# Reshaping a minibinder against an HNH endonuclease

The surface this binder covered has two main parts: an exposed strand edge near the target's N terminus, and a neighboring helix whose aromatic side chains are flanked by charged ones. The target is an HNH endonuclease from Burkholderiales, and the 86-residue minibinder met it with a small sheet and a helix of its own. All structures and binding effects here were inferred by computation, not observed in experiments.

Target sequence: MAAEWIKLRSGLDNLPKVWRIAKAVDLESETVVFHLYRLAGWFKQYGKYGKLKADLRTVNSFLHVSGFAEALRDVDWLRDHDGVLMLNGFCSVSATRKSLGREVRRRILEGASCAACGVTEDLVVDHVVPVVRGGSCEEENLQALCDPCNRAKGRKTMEEFLRGRHA

Starting binder: MLKSLFEKLGITVTEYDDSGGDSVELRASSDDKKVDLSLIISKENGNFTGELQFRASKRKDLSEKEIIELQLKAFKKQYRIFKKLQ

A model of the two together, with the target as the first chain:
């Protein structure tokens, strides 16, 4: 399962809530932001809709930072509802990359091979022309790529990626 | 354009963008290419945007904590670059 992309906020390390977390756990603000993004990636990979079945100790163990989950709770960026954690407040999904439905992803990936290299492992759904480049969100603009090729393609069109790829 | 800008700042671009300079990918490969952290920086409507991805490390000789420290070092470089573009 390929990790998802997380949109950066340039001013996150200057937010008062980040300074409060930094003080509470005795870390630099940029180090706090690193842990926030690493945690967001973990929630997106193993959770659903910003929720993950875990407790605060599990969060701190994942981050290797004592007191971090508690600091997040104290600034209302992490909530615990009967053993389900909800992460909110600092991370946003890019509005220019629409969330694909589960059925669309299944249709594109089932039986597929990487459009660039032909392998059948670690496939993700990719836009042939990225939405930020004017690409459609319709299935005709969707393809399967393996994780390495998806990473190498980035925000290029498929045509641009293949042209720059060496043998 | 973005590649040229980064090169003038002394920053190594690990992925070559030939699409007219609208985007470039920075990888944490400068010190240790076994750290798998990627940042894509794009210019949209006169503004720079960034997207970050954490990937599983293939470093079997390092503990998870050691991998996290390498990722943190790479993140600080990439995040500071992103902030300077704002």

Each mutant was made from the running best, initially the starting binder, and compared with it. Mutations always refer to the binder.

## L52I and Y79W

L52, on the binder's third strand, paired its backbone with target I6 and touched target L8 and Y37. Y79, on the second helix, hydrogen-bonded to target D13 and leaned on target V33. When L52I and Y79W were modeled, the complex was destabilized.

The tryptophan spread over the target loop from L8 to D13 but lost the bond to D13's backbone. The binder shifted, and I52 no longer reached target L8. Either mutation could have been responsible.

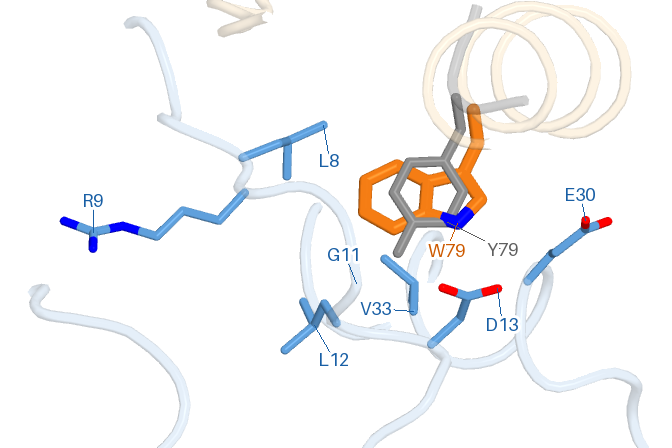
Y79W, with the old side chain in gray, the new one in orange, and target residues including L8, L12, D13 and V33 in blue. Here and below, any dashes link polar atoms that lie close in one sampled model; the discussion ignores those that don't recur across predictions.

## S19N and Q53L

Binder loop residue S19 had no lasting contact, while Q53 lay against target A3 and W5 and hydrogen-bonded to A3's backbone. With S19N and Q53L in place, predicted binding was about the same as for the running best, which was retained.

Leucine gave up the hydrogen bond but touched target A3, E4 and W5, suggesting that packing could stand in for it.

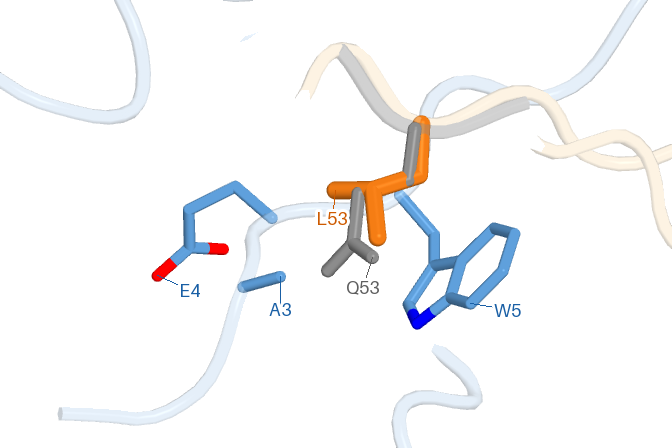
Q53L beside target A3, E4 and W5.

## E25S and F75Y

E25, on the binder's first strand, only grazed target W5. F75, on its second helix, nestled among target V33, F34 and Y37. With E25S and F75Y, the binder was predicted to hold the target far less firmly.

No reliable bound arrangement emerged. Burying a hydroxyl in a greasy patch may have been costly, though the serine cannot be excluded.

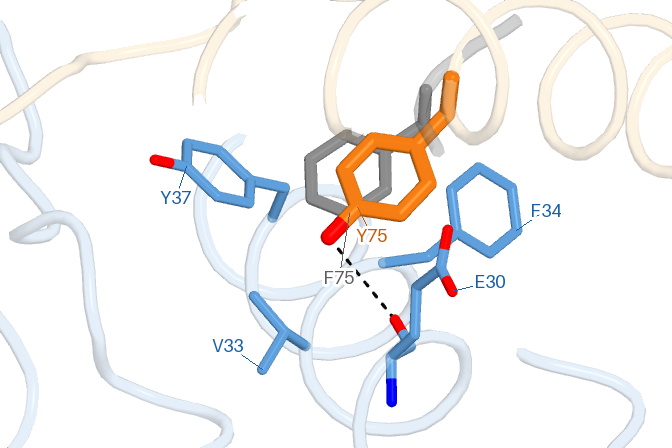
F75Y with target E30, V33, F34 and Y37.

## S19K and S42N

Neither S19 in the binder's loop nor S42 on its second strand touched the target consistently. When S19K and S42N were modeled, the complex was strongly destabilized.

The new residues made no stable contacts either, yet the binder moved and lost its backbone bonds to target I6 and L8. The local contacts do not explain why.

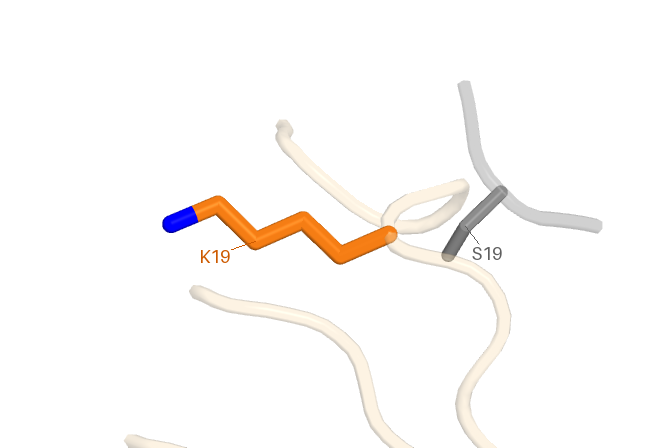
S19K, with no target residue near enough to draw.

## R27E and L52I

R27, on the binder's first strand, had no regular partner, and L52 rested on target L8 and Y37. With R27E and L52I in place, predicted binding was stronger, and this mutant became the running best.

I52 kept leucine's contacts and added packing against target I6 as the binder shifted. E27 had no settled contact in this model, but swapping a positive charge for a negative one may have suited the arginine-rich surface nearby. Neither mutation was tested alone.

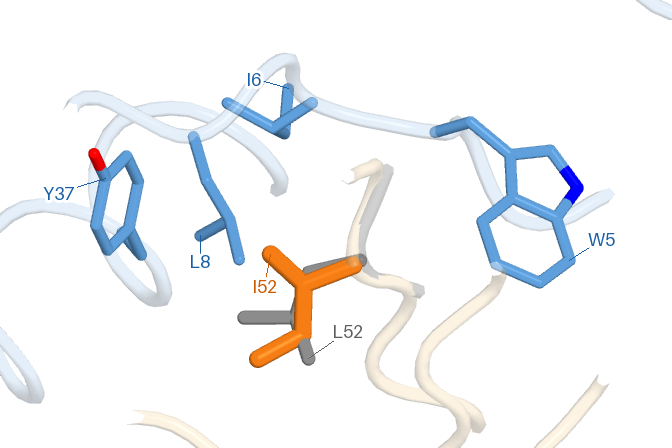
L52I among target W5, I6, L8 and Y37.

## I40W and E51W

On neighboring binder strands, I40 touched target W5, and E51 touched target W5 and K7. With I40W and E51W, the binder held the target more firmly in the model, and both were carried forward.

Both tryptophans still met target W5. W40 also reached target R97 and S99, while W51 covered target I6, K7 and A95 through R97. The broad rings probably helped by bridging the target's strand and an adjacent loop.

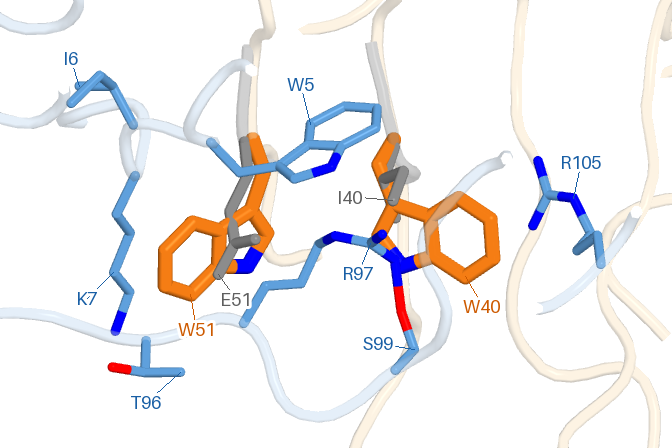
I40W and E51W with target residues including W5, K7, R97 and S99.

## N47E and Y79W

N47, on the binder's third strand, lacked a steady contact. Y79 bonded to both the side chain and backbone of target D13 and touched target E30 and V33. Modeling N47E and Y79W left the complex much less stable.

E47 gained a salt bridge to target R9 and W79 touched more of that loop, but the bond to target D13's backbone vanished, as did binder F54's contact with target R38. The additions apparently did not repay the losses.

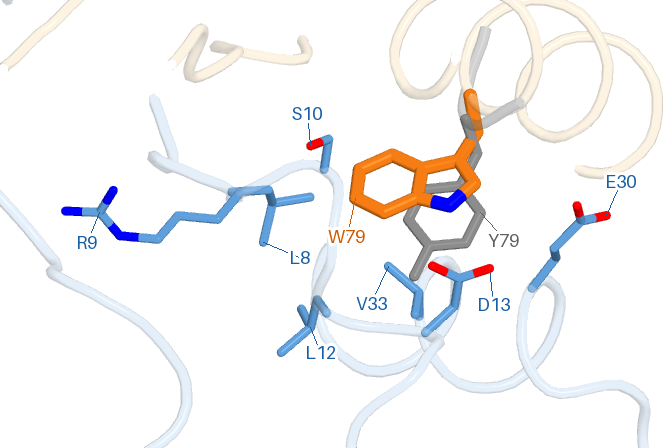
Y79W near target L8, S10, L12, D13, E30 and V33.

## W40K and Y79W

Binder W40 spanned target W5, R97 and S99, and Y79 was anchored to target D13. With W40K and Y79W in place, computed binding was weaker than for the running best.

In the shifted complex, lysine reached only target W5, and W79 again missed the backbone of target D13. Every mutant containing Y79W lost ground, which suggests tyrosine fit better, although a second mutation was always present.

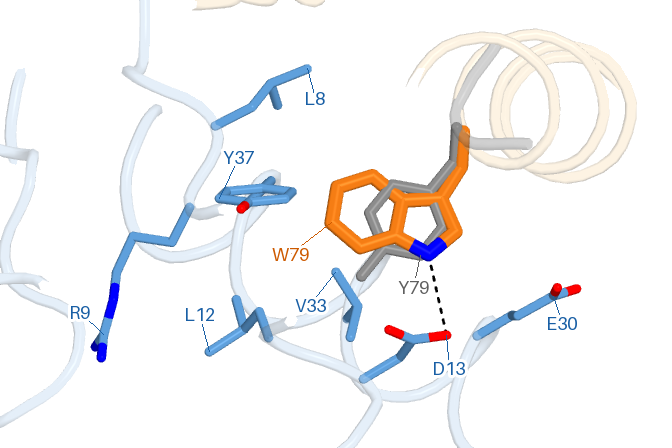
Y79W with target L8, L12, D13, E30, V33 and Y37.

## E25L and Q53K

Binder E25 now lay against target W5 and formed a salt bridge with target R102, while Q53 bonded to the backbone of target A3. With E25L and Q53K, the binder was expected to hold the target less firmly.

Both new side chains touched target W5, but both polar links were gone and the binder moved. Q53L had shed the same hydrogen bond harmlessly, so the lost salt bridge or added positive charge seems the likelier cause.

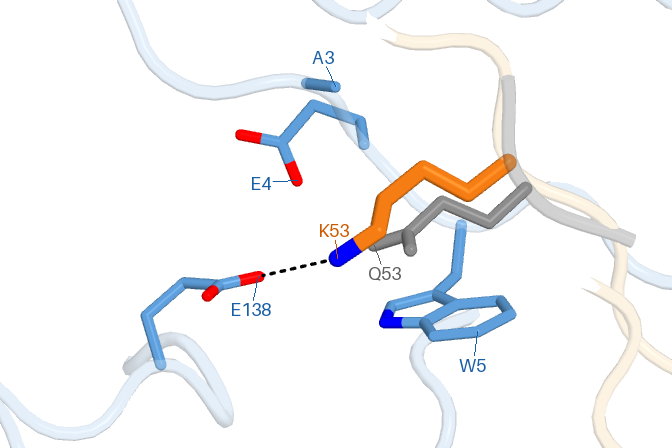
Q53K beside target A3, E4, W5 and E138.

## W51E and Q53E

Binder W51 stretched from the target's strand to its A95–R97 loop, and Q53 sat against target A3 and W5. When W51E and Q53E were modeled, the complex was greatly destabilized.

E51 lost target K7, A95 and T96, and E53 kept only target W5. Two carboxylates, which prefer water, were probably poor cover for this surface.

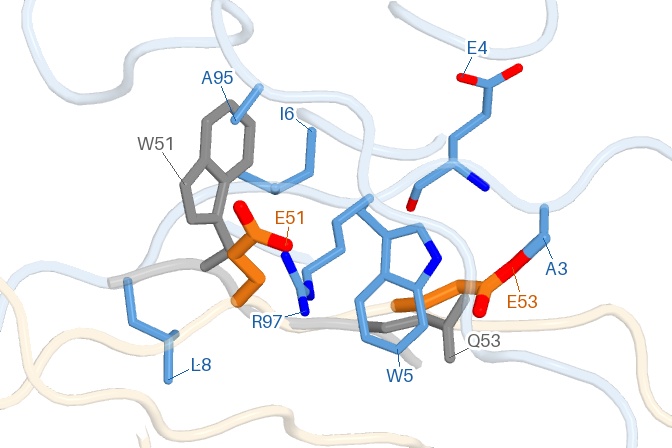
W51E and Q53E with target residues including A3, W5, I6 and R97.

## W51E and F82W

Binder W51 bridged the target's strand and loop, while F82, late in the second helix, touched target L8. With W51E and F82W in place, predicted binding fell below that of the running best.

E51 contacted only target W5, and the larger ring at 82 found no new partner. The shrunken footprint at 51 is the simplest explanation.

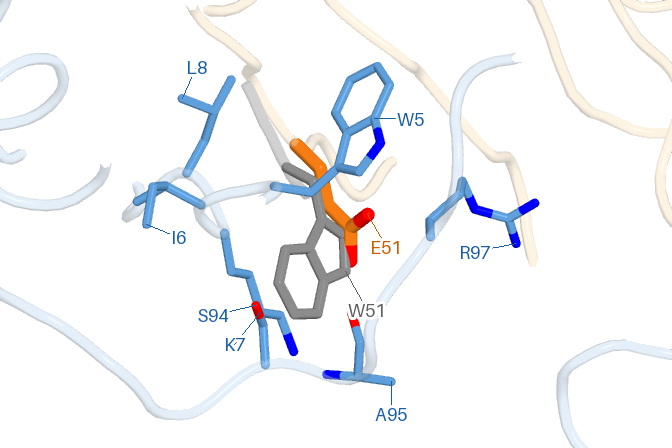
W51E near target W5, I6, K7, A95 and R97.

## S38A and F54R

In the binder's sheet, S38 touched target W5, and F54 fitted against target F34, Y37 and R38. With S38A and F54R, the modeled grip on the target was far looser.

Alanine preserved its contact. Arginine, however, lost both aromatic partners and put a positive charge beside target R38, so lost packing and repulsion likely acted together.

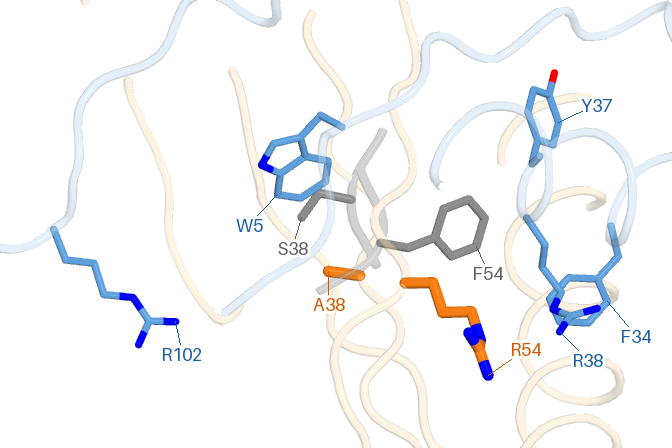
F54R and S38A with target W5, F34, Y37, R38 and R102.

## E15M and W51F

Binder loop residue E15 formed salt bridges with target R102 and R105, and W51 covered target W5–K7 and A95–R97. When E15M and W51F were modeled, the complex lost stability.

Phenylalanine touched the same residues as tryptophan, while methionine lay against both arginines without pairing with their charges. That points toward the missing salt bridges, though the smaller ring may have contributed.

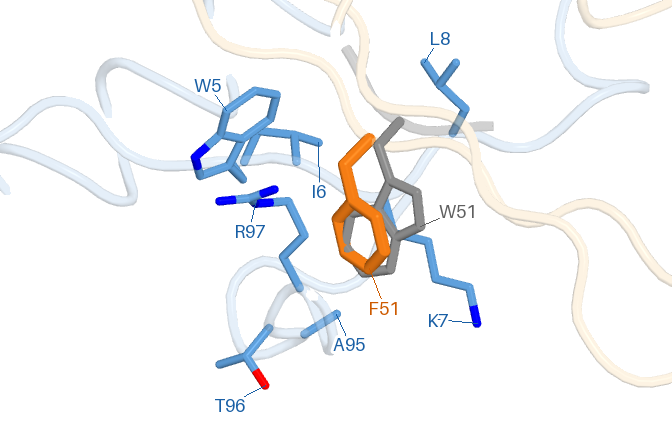
W51F with target W5 through L8 and A95 through R97.

## D17M and I52P

Binder loop residue D17 paired with target R105. I52 made a backbone hydrogen bond to target I6 and touched target L8 and Y37. With D17M and I52P in place, predicted binding was much weaker.

M17 had no lasting contact, P52 kept only target Y37, and the binder shifted. Proline lacks a backbone NH and fits strands poorly, so it probably disrupted the pairing between the proteins.

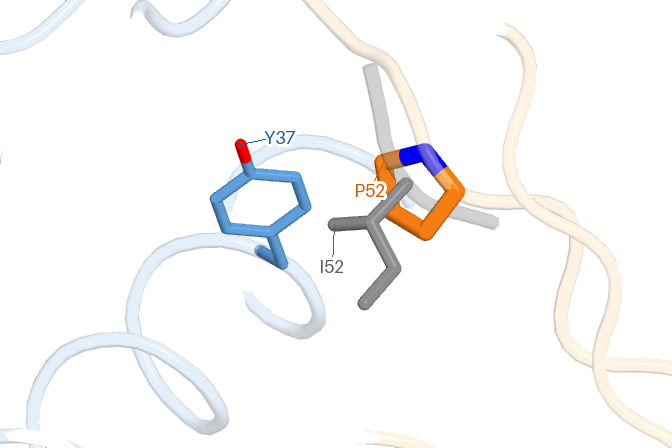
I52P beside target Y37.

## I52V and F54G

Binder I52 and F54 shared target Y37, with F54 also meeting target F34 and R38. With I52V and F54G, the binder was computed to hold on far less firmly.

Valine retained isoleucine's contacts. Glycine gained a backbone bond to target A2 but had no side chain to offer the helix. As with F54R, losing the ring was the likely problem.

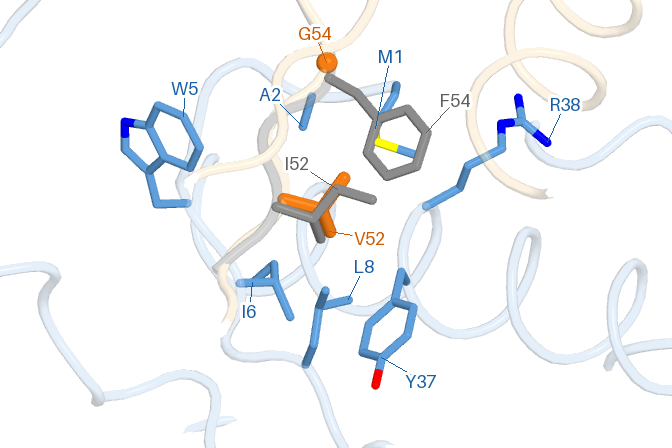
I52V and F54G with target residues including A2, I6, L8, Y37 and R38.

## I52K and E64D

Binder I52 sat against target L8 and Y37, while E64, on the second helix, hydrogen-bonded to target H64. When I52K and E64D were modeled, the complex was severely destabilized.

The binder could not be placed with confidence, so the new contacts are unknown. A charge in the hydrophobic site at 52 is a plausible cause, although the shorter acid may also have mattered.

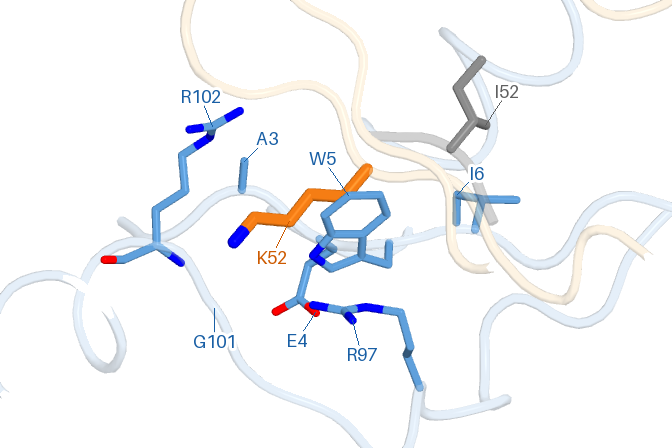
I52K overlaid on the earlier design's pose, with target residues including W5, I6, R97 and R102.

## D17E and K83E

Binder D17 formed a salt bridge with target R105, and K83, on the second helix, paired with target D13 and E30. With D17E and K83E in place, predicted binding was about unchanged, and the running best stayed.

All those bridges disappeared. E83 sat near the like-charged target D13 but hydrogen-bonded to target S10 and the backbone of G11. The new bonds may have compensated, or the bridges may have been worth little, as is common for those exposed to water.

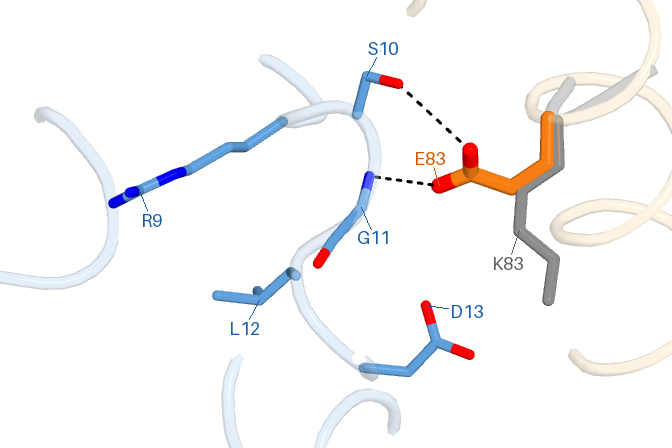
K83E beside the target segment from R9 to D13.

## The resulting design

The overall best carried R27E, I40W, E51W and L52I. Its interface was modeled with confidence, and its predicted binding was far better than the starting binder's.

Final binder: MLKSLFEKLGITVTEYDDSGGDSVELEASSDDKKVDLSLWISKENGNFTGWIQFRASKRKDLSEKEIIELQLKAFKKQYRIFKKLQ

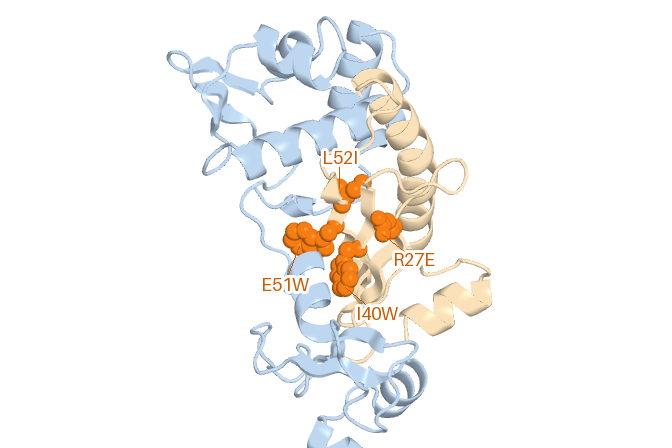
The whole final complex, with the target in pale blue, the binder in pale orange and the side chains changed from the start as orange spheres.

## What this target wants

The predictions favor a binder that pairs with the target's exposed strand, through backbone bonds from binder G50 and I52 to target L8 and I6. Large aromatics at binder positions 40 and 51 cover target W5 and reach the loop around R97. Against the target helix bearing V33, F34 and Y37, the models favor hydrophobic binder residues: isoleucine at 52 and phenylalanine at 54 and 75.

Around that core, they favor tyrosine at binder position 79 for its bonds to target D13, and acids at 15, 25 and 27 facing target R102 and R105. The salt bridges from binder positions 17 and 83 appeared more negotiable, and position 53 accepted glutamine or leucine.

The predictions argue against proline or lysine at binder position 52, removing the ring at 54, glutamate at 51, a charge at 53, a hydroxyl at 75 and tryptophan at 79. Because the mutations came in pairs, each of these single-position preferences remains an inference.